The starting design is an antibody Fv that sits against the strands and loops of a PRC-barrel domain-containing protein from Cyanophyceae, touching it with both VH and VL.

Target sequence: MFNIGDYVLNQQNGYLGKVIGYGHQLIDNVYTTTLQVLVAENENSQKRELVIEDIISAWTLNVAN

Starting design: VH: QVQLVQSGAEVKKPGSSVKVSCKASGGSSNLYVDSWVRQAPGQGLEYLGWIVAVADTAKYNEKFKGRVTITADKSTSTAYMELSSLRSEDTAVYYCARRPAQPTPDNDGIKYWGQGTMVTVSS VL: DVVMTQSPLSLPVTLGQPASISCRSSQSLLLSYGITYLYWFQQRPGQSPRRLIYKASNLDSGVPDRFSGSGSGTDFTLKISRVEAEDVGVYYCMQNRKFPHTFGQGTKLEIK

The two are predicted to dock like this:
């Protein structure tokens, strides 16, 4: 569904970012495929703190205007 | 930093609509997410929905589906919330709130709140 | 919807004494990398809410260090080490892990 570099919106919380990968996480006791999204551009130091990971269904392609 | 200034108090009759504005000043990005929250007299906080203006995307609490419309005008940095088919139970203070759309480790979640707009629905 | 339950709902405290407010979510607020989508707000009488704590334990700038947040998963606590008169108000926890975002019922802190 999503390609690396796609811009996506999290439907739960409104975070916008760029897809950097897929993952798998145990979320609410279910092993689930996730999308890894870079949501901050100018932060230094901690790469993990700049990435939001959530289940695939939480994200939608951002229709840029 | 960011200031959110809302439109003035309103007195409305049941069955009518109200549109509350929220103008933002300050800040360095138009990627902010604008949220709307209400508080009935003596009650807690209730989430209505959000808009991400740059994505032209809004999402509404199902509790209010069909009655709430949230919009934004990027050129004036103003968000709007319209509630239709007003009932006496809609009497509340309505707040706009904003978080950075581009969060950082040190700045995430709702941070900025408007002063609130009292909407009174009475016959 | 994720239900947020606060305890106590009314909290009379003597000036200078500690205070503790509990918040429990019906679903885990933890996601990958240890991020917890739990926030604390203070609402003083007649004012808009003010953020105190973000991501469960991070103190917002300008908030006195007598405030602290802790917890993860479903159980969270806001503590005030020594209550001052200016702390009177209602305290809300909030989650933004799942839509709709939801608040606890509020805890009214009063000086007795």
């Amino acid at each position: 569904m999503f390609n690396i570099g796609d811009y996506v919106l999290n439907q739960q919380n409104g975070y916008l970012g760029k897809v950097i990968g897929y993952g798998h996480q145990l979320i609410d006791n279910v092993y689930t495929t996730t999308l890894q999204v870079l949501v901050a551009e100018n932060e230094n130091s901690q790469k993990r703190e700049l990435v939001i990971e959530d289940i695939i269904s939480a994200w939608t392609l951002n229709v840029a205007n | 930093q960011v200031q959110l200034v809302q439109s003035g108090a309103e007195v409305k009759k049941p069955g009518s609509s109200v549109k509350v504005s929220c103008k933002a000043s300050g800040g360095s990005s138009n990627l902010y997410v604008d949220s709307w929250v209400r508080q009935a007299p003596g009650q807690g906080l209730e989430y209505l929905g959000w808009i991400v203006a740059v994505a032209d995307t809004a999402k509404y609490n199902e509790k209010f589906k069909g009655r709430v419309t949230i919009t934004a005008d990027k050129s004036t940095s103003t968000a709007y919330m319209e509630l239709s088919s007003l009932r006496s139970e809609d009497t509340a203070v309505y707040y706009c709130a904003r978080r950075p759309a581009q969060p950082t480790p040190d700045n995430d979640g709702i941070k900025y709140w408007g002063q609130g707009t009292m909407v009174t629905v009475s016959s | 919807d994720v239900v947020m339950t606060q305890s106590p709902l009314s909290l009379p405290v003597t000036l200078g004494q500690p205070a503790s407010i509990s918040c429990r979510s019906s679903q885990s607020l933890l996601l990958s990398y240890g991020i917890t989508y739990l926030y604390w707000f203070q609402q003083r009488p007649g004012q808009s809410p003010r953020r105190l704590i973000y991501k469960a334990s991070n103190l917002d700038s300008g908030v006195p260090d007598r405030f602290s947040g802790s917890g993860s998963g479903t159980d969270f606590t806001l503590k005030i080490s020594r209550v001052e008169a200016e702390d009177v108000g209602v305290y809300y926890c909030m989650q933004n892990r799942k839509f709709p975002h939801t608040f606890g019922q509020g805890t009214k802190l009063e000086i007795k």

All structures and outcomes here are computed rather than measured, so read every effect on binding as a prediction. Numbering is sequential along each chain and follows no antibody scheme.

VH W50 and V52, in CDR-H2, cover the target's stretch from L9 to L16, while CDR-H3 gathers around target Y15. CDR-L1 lies by target I27 and E53. CDR-L3 hydrogen-bonds to target Q12 and forms salt bridges with D28 and D54. Each round makes one mutation in the running best, which at first is this design.

The first round, VH T104->S in CDR-H3, leaves predicted binding unchanged. The threonine has no consistent contact, and serine, a methyl group smaller, only grazes target L50. That methyl appears to contribute little, and the starting design remains the running best.

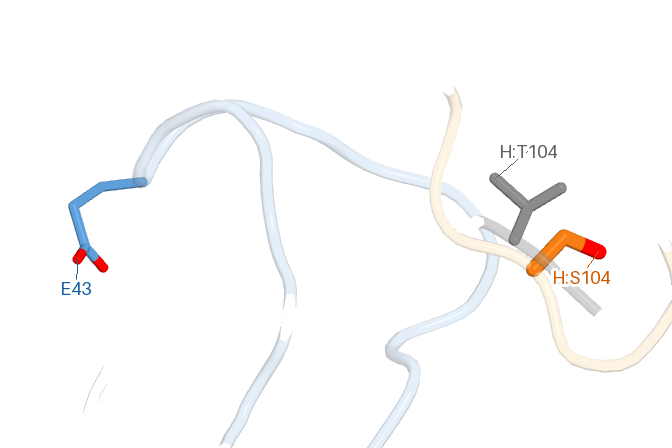
VH T104->S near target E43, with the old side chain in gray, the new one in orange and target residues in blue. Each close-up shows one of several predicted models, with close polar atoms joined by dashes; the discussion ignores those that don't recur across predictions.

VH W50->S, in CDR-H2, is predicted to destabilize the complex severely. Tryptophan spreads its double ring over target L9, Q11, N13 and G14, a surface that serine is far too small to cover. Losing that cover is the likely cause, although the variant cannot be placed reliably on the target. The tryptophan stays.

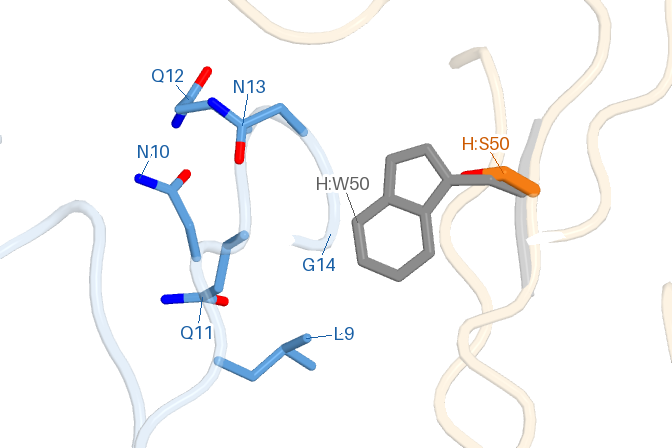
VH W50->S, laid onto the earlier design's pose, with target L9 through G14.

In CDR-L1, VL Y33->Q is predicted to be tolerated. The tyrosine rests against target R48 and E53, whereas glutamine finds no lasting partner. Those ring contacts seem dispensable, but with nothing gained, the mutation is not kept.

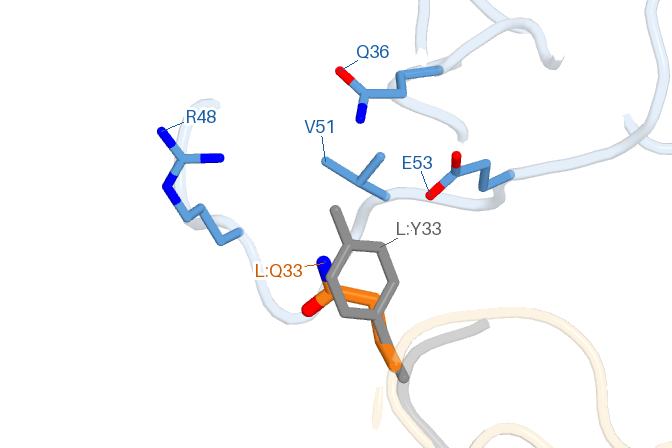
VL Y33->Q beside target Q36, R48, V51 and E53.

With VH P103->I in CDR-H3, predicted binding is about the same. Isoleucine lies against target Y15 and V39 just as proline does, suggesting that either nonpolar side chain suits this patch. Nearby, target Y15 gains packing from VL Y37 and loses it from VH D108. The running best keeps its proline.

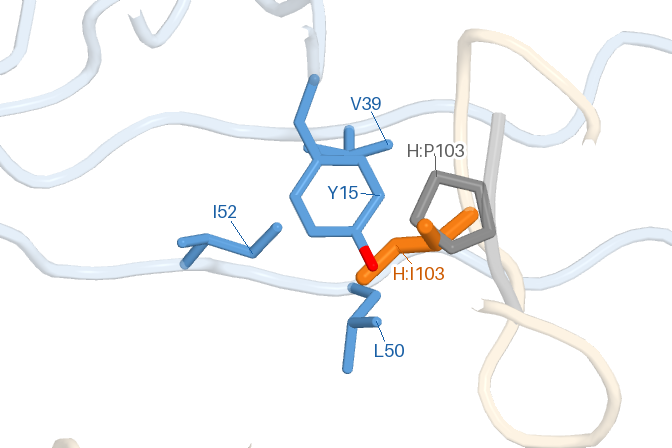
VH P103->I among target Y15, V39, L50 and I52.

VH W50->Y reduces predicted binding and is set aside. Tyrosine is aromatic too, but its single ring probably cannot match tryptophan's reach across target L9, Q11, N13 and G14. The variant's placement is too uncertain to confirm this. Still, the loss is milder than with serine, which fits a preference for a broad, flat side chain.

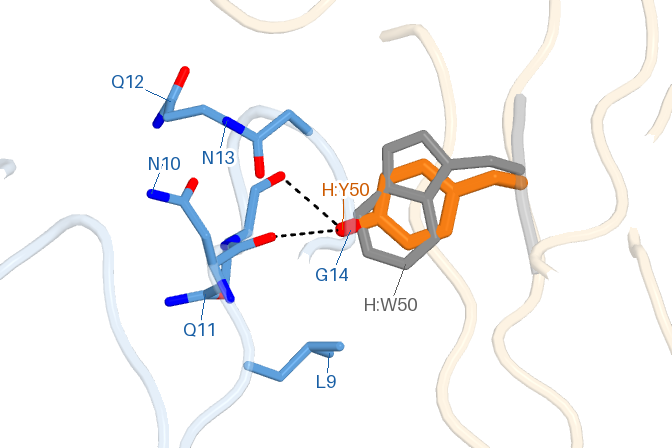
VH W50->Y and the target stretch from L9 to G14.

The next round tries VL S32->Y in CDR-L1, and the predicted effect is neutral. Serine touches target Q25 and E53, while the much larger tyrosine touches only E53. VL Y37 also meets target Y15, but the added bulk brings no net benefit and is not carried forward.

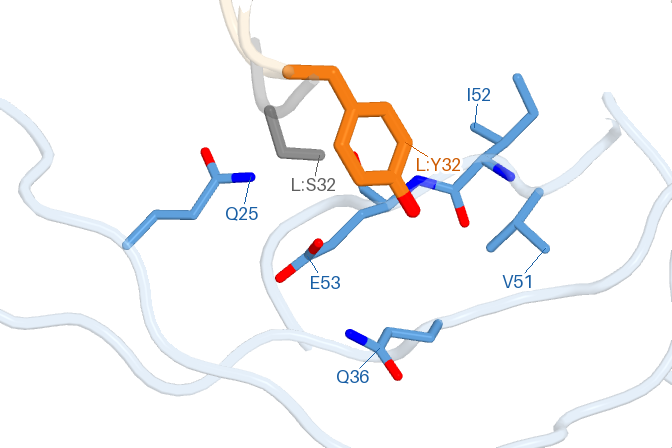
VL S32->Y with target Q25, Q36 and V51 through E53.

Predicted binding holds steady under VH T104->N. Where threonine makes no regular contact, asparagine just brushes target R48 and L50. Three small polar residues have now fared alike here, so this position probably carries little of the interface. Threonine remains.

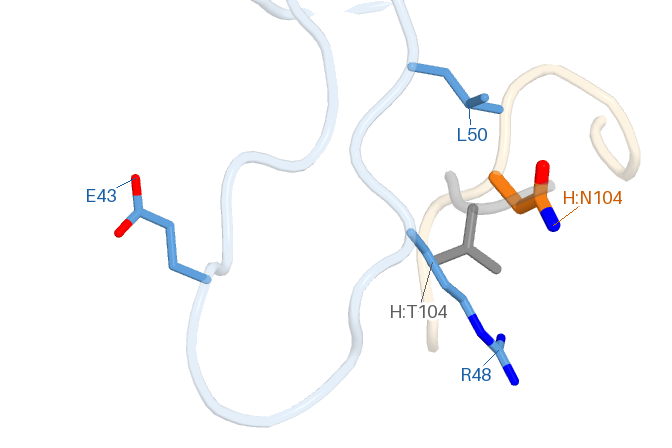
VH T104->N near target E43, R48 and L50.

VL Y33->L is predicted to neither stabilize nor destabilize the complex. Leucine exchanges the tyrosine's contacts with target R48 and E53 for one with V51, a natural partner for an aliphatic side chain. Elsewhere, VH R99 gains a hydrogen bond to the backbone of target G14. The trade looks even, and the running best stands.

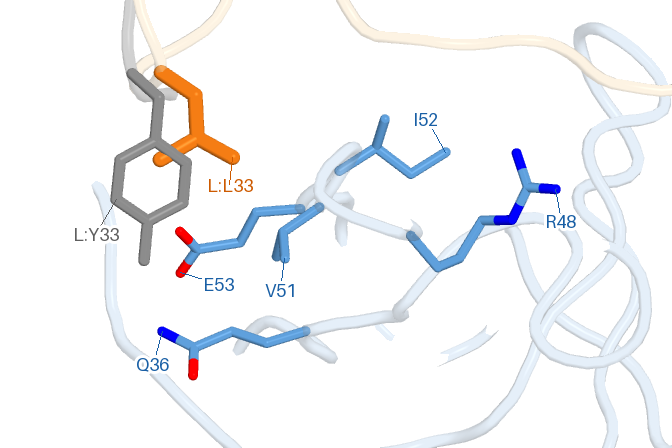
VL Y33->L alongside target Q36, R48 and V51 through E53.

Back in CDR-H3, VH D108->N makes no real difference to predicted binding. Aspartate leans on target Y15 and hydrogen-bonds to it. Asparagine does both as well, though it bonds through its backbone. The negative charge therefore seems unnecessary, but removing it offers no advantage, so aspartate stays.

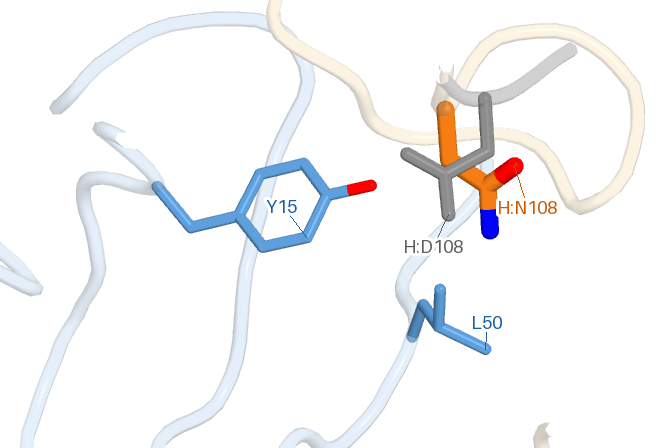
VH D108->N with target Y15 and L50.

VH Q102->M, in the same loop, is predicted to be tolerated. Glutamine only skims target V39 and A40, while the more hydrophobic methionine settles against L16 and A40. That looks like a better fit, and the contacts do not explain why it brings no gain. The mutation is left behind.

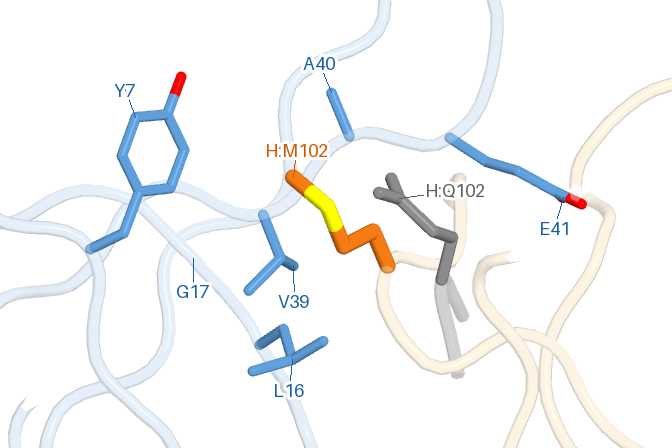
VH Q102->M among target Y7, L16, G17 and V39 through E41.

In CDR-L3, VL R97->S is predicted to be damaging. Arginine forms a salt bridge with target D54, and serine has neither the length nor the charge to replace it. No dependable bound arrangement emerges for the variant, so blaming the lost charge pair is an inference. Arginine is retained.

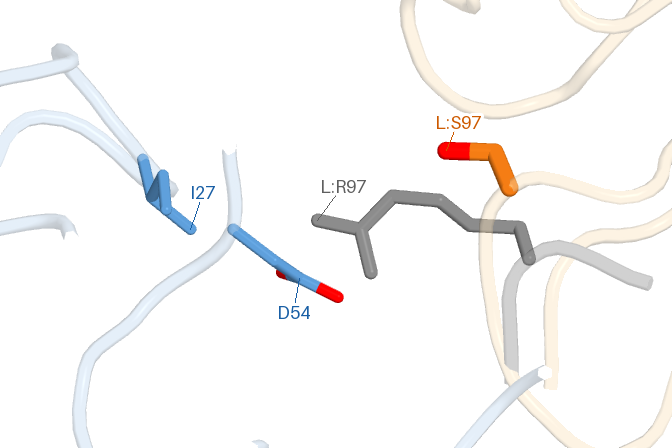
VL R97->S beside target I27 and D54.

VH D56->L, in CDR-H2, leaves predicted binding where it was. Aspartate makes only glancing contact with N65, the target's last residue, and leucine makes none that persists. A hydrophobic side chain apparently finds nothing to bury itself against here, and it is not adopted.

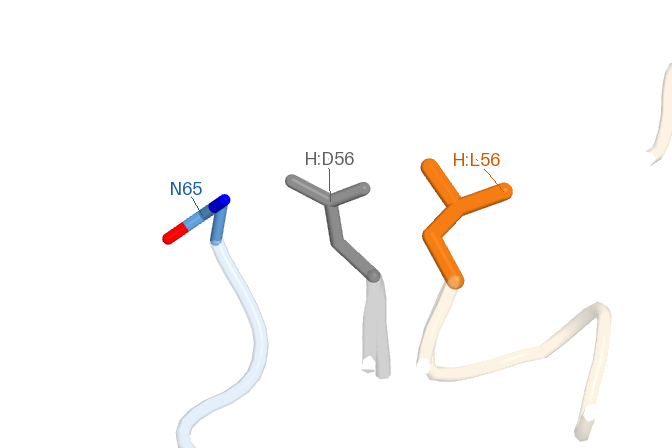
VH D56->L near target N65.

At the same position, VH D56->S also comes out neutral for predicted binding. Serine turns the faint touch on target N65 into a hydrogen bond. Meanwhile, VH P103 loses its contacts with target Y15 and V39, and VH R99 loses its bond to the backbone of target N13. These shifts may cancel, or a bond to a chain end may simply be worth little. The starting design is still the running best.

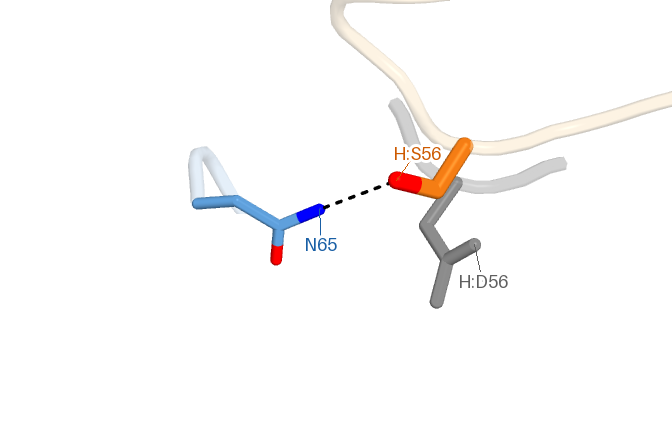
VH D56->S near target N65.

For VH V52->Q in CDR-H2, predicted binding is unchanged. Valine sits against target L9, G14 and L16. Glutamine keeps the contacts with both leucines and hydrogen-bonds to the backbone of target G14. A polar group must shed water to enter an interface, a cost that may offset the new bond. Valine stays.

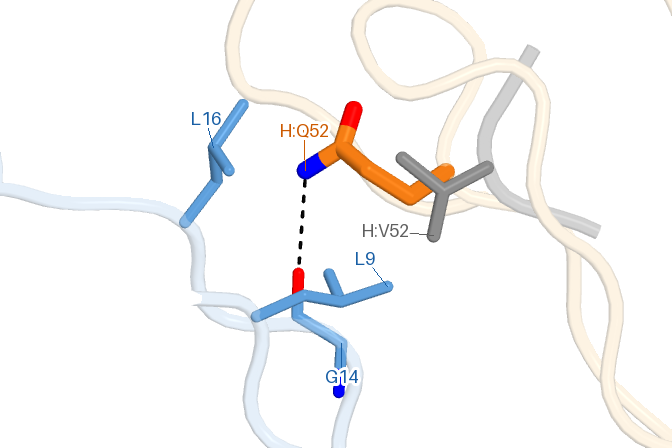
VH V52->Q with target L9, G14 and L16.

VH R99->S, at the base of CDR-H3, improves predicted binding and becomes the running best. Arginine lies against target N13 and Y15 and hydrogen-bonds to the N13 backbone, while serine has no stable contact with the target. No new contact accounts for the improvement. One possibility is that fitting a long, charged side chain into this spot costs more than its interactions return.

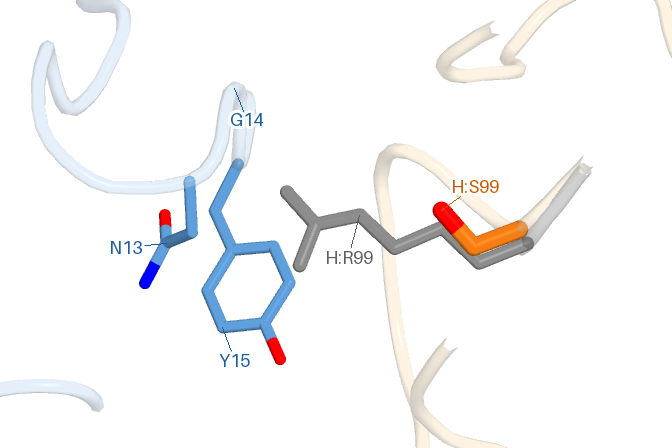
VH R99->S beside target N13, G14 and Y15.

Made on top of VH R99->S, the CDR-H1 mutation VH L31->D is predicted to stabilize the complex further, and it is kept. Leucine hardly reaches target L16, whereas aspartate rests against it. Across the interface, VL R97 gains a salt bridge with target D28. Aspartate is no obvious partner for a leucine, so the benefit may come from a small shift in how the Fv sits.

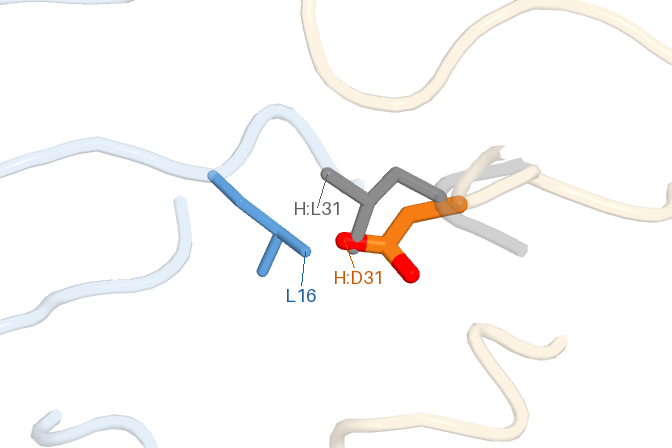
VH L31->D next to target L16.

The best design of the series thus carries VH R99->S and VH L31->D. Its predicted binding is greatly improved over the start, and its interface is modeled with moderate confidence.

Final design: VH: QVQLVQSGAEVKKPGSSVKVSCKASGGSSNDYVDSWVRQAPGQGLEYLGWIVAVADTAKYNEKFKGRVTITADKSTSTAYMELSSLRSEDTAVYYCARSPAQPTPDNDGIKYWGQGTMVTVSS VL: DVVMTQSPLSLPVTLGQPASISCRSSQSLLLSYGITYLYWFQQRPGQSPRRLIYKASNLDSGVPDRFSGSGSGTDFTLKISRVEAEDVGVYYCMQNRKFPHTFGQGTKLEIK

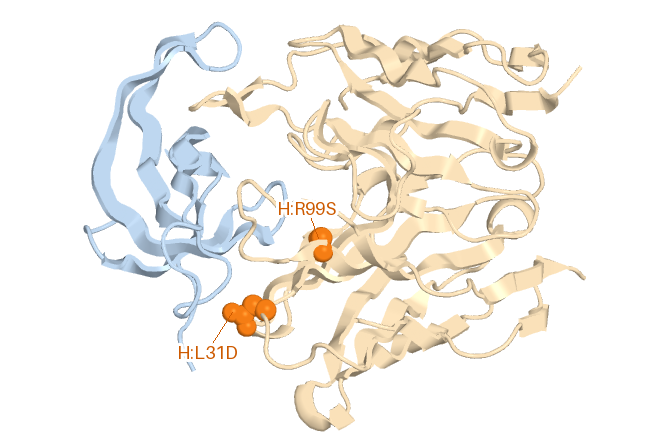
The whole final complex, with the target in pale blue, the binder in pale orange and the side chains from VH R99->S and VH L31->D as orange spheres.

So what does this target want from a binder? The predictions favor a broad aromatic side chain over its Q11 to G14 stretch, supplied by VH W50. They also favor a long, positive side chain at VL 97, facing the target's acidic residues: the arginine pairs with D54 in the starting model and with D28 in the final one. A small serine is preferred to arginine at VH 99, and with that serine present, aspartate is preferred to leucine at VH 31.

Other positions are more forgiving. VH 52 accepts valine or glutamine against target L9 and L16, VH 103 accepts proline or isoleucine against target Y15 and V39, and VH 108 bonds to target Y15 as either aspartate or asparagine. The mutations tried at VH 56, 102 and 104 and at VL 32 and 33 have little predicted effect.

The predictions argue against shrinking VH W50, even to tyrosine, against giving up the salt bridge at VL R97, and against keeping an arginine at VH 99 merely because it touches the target.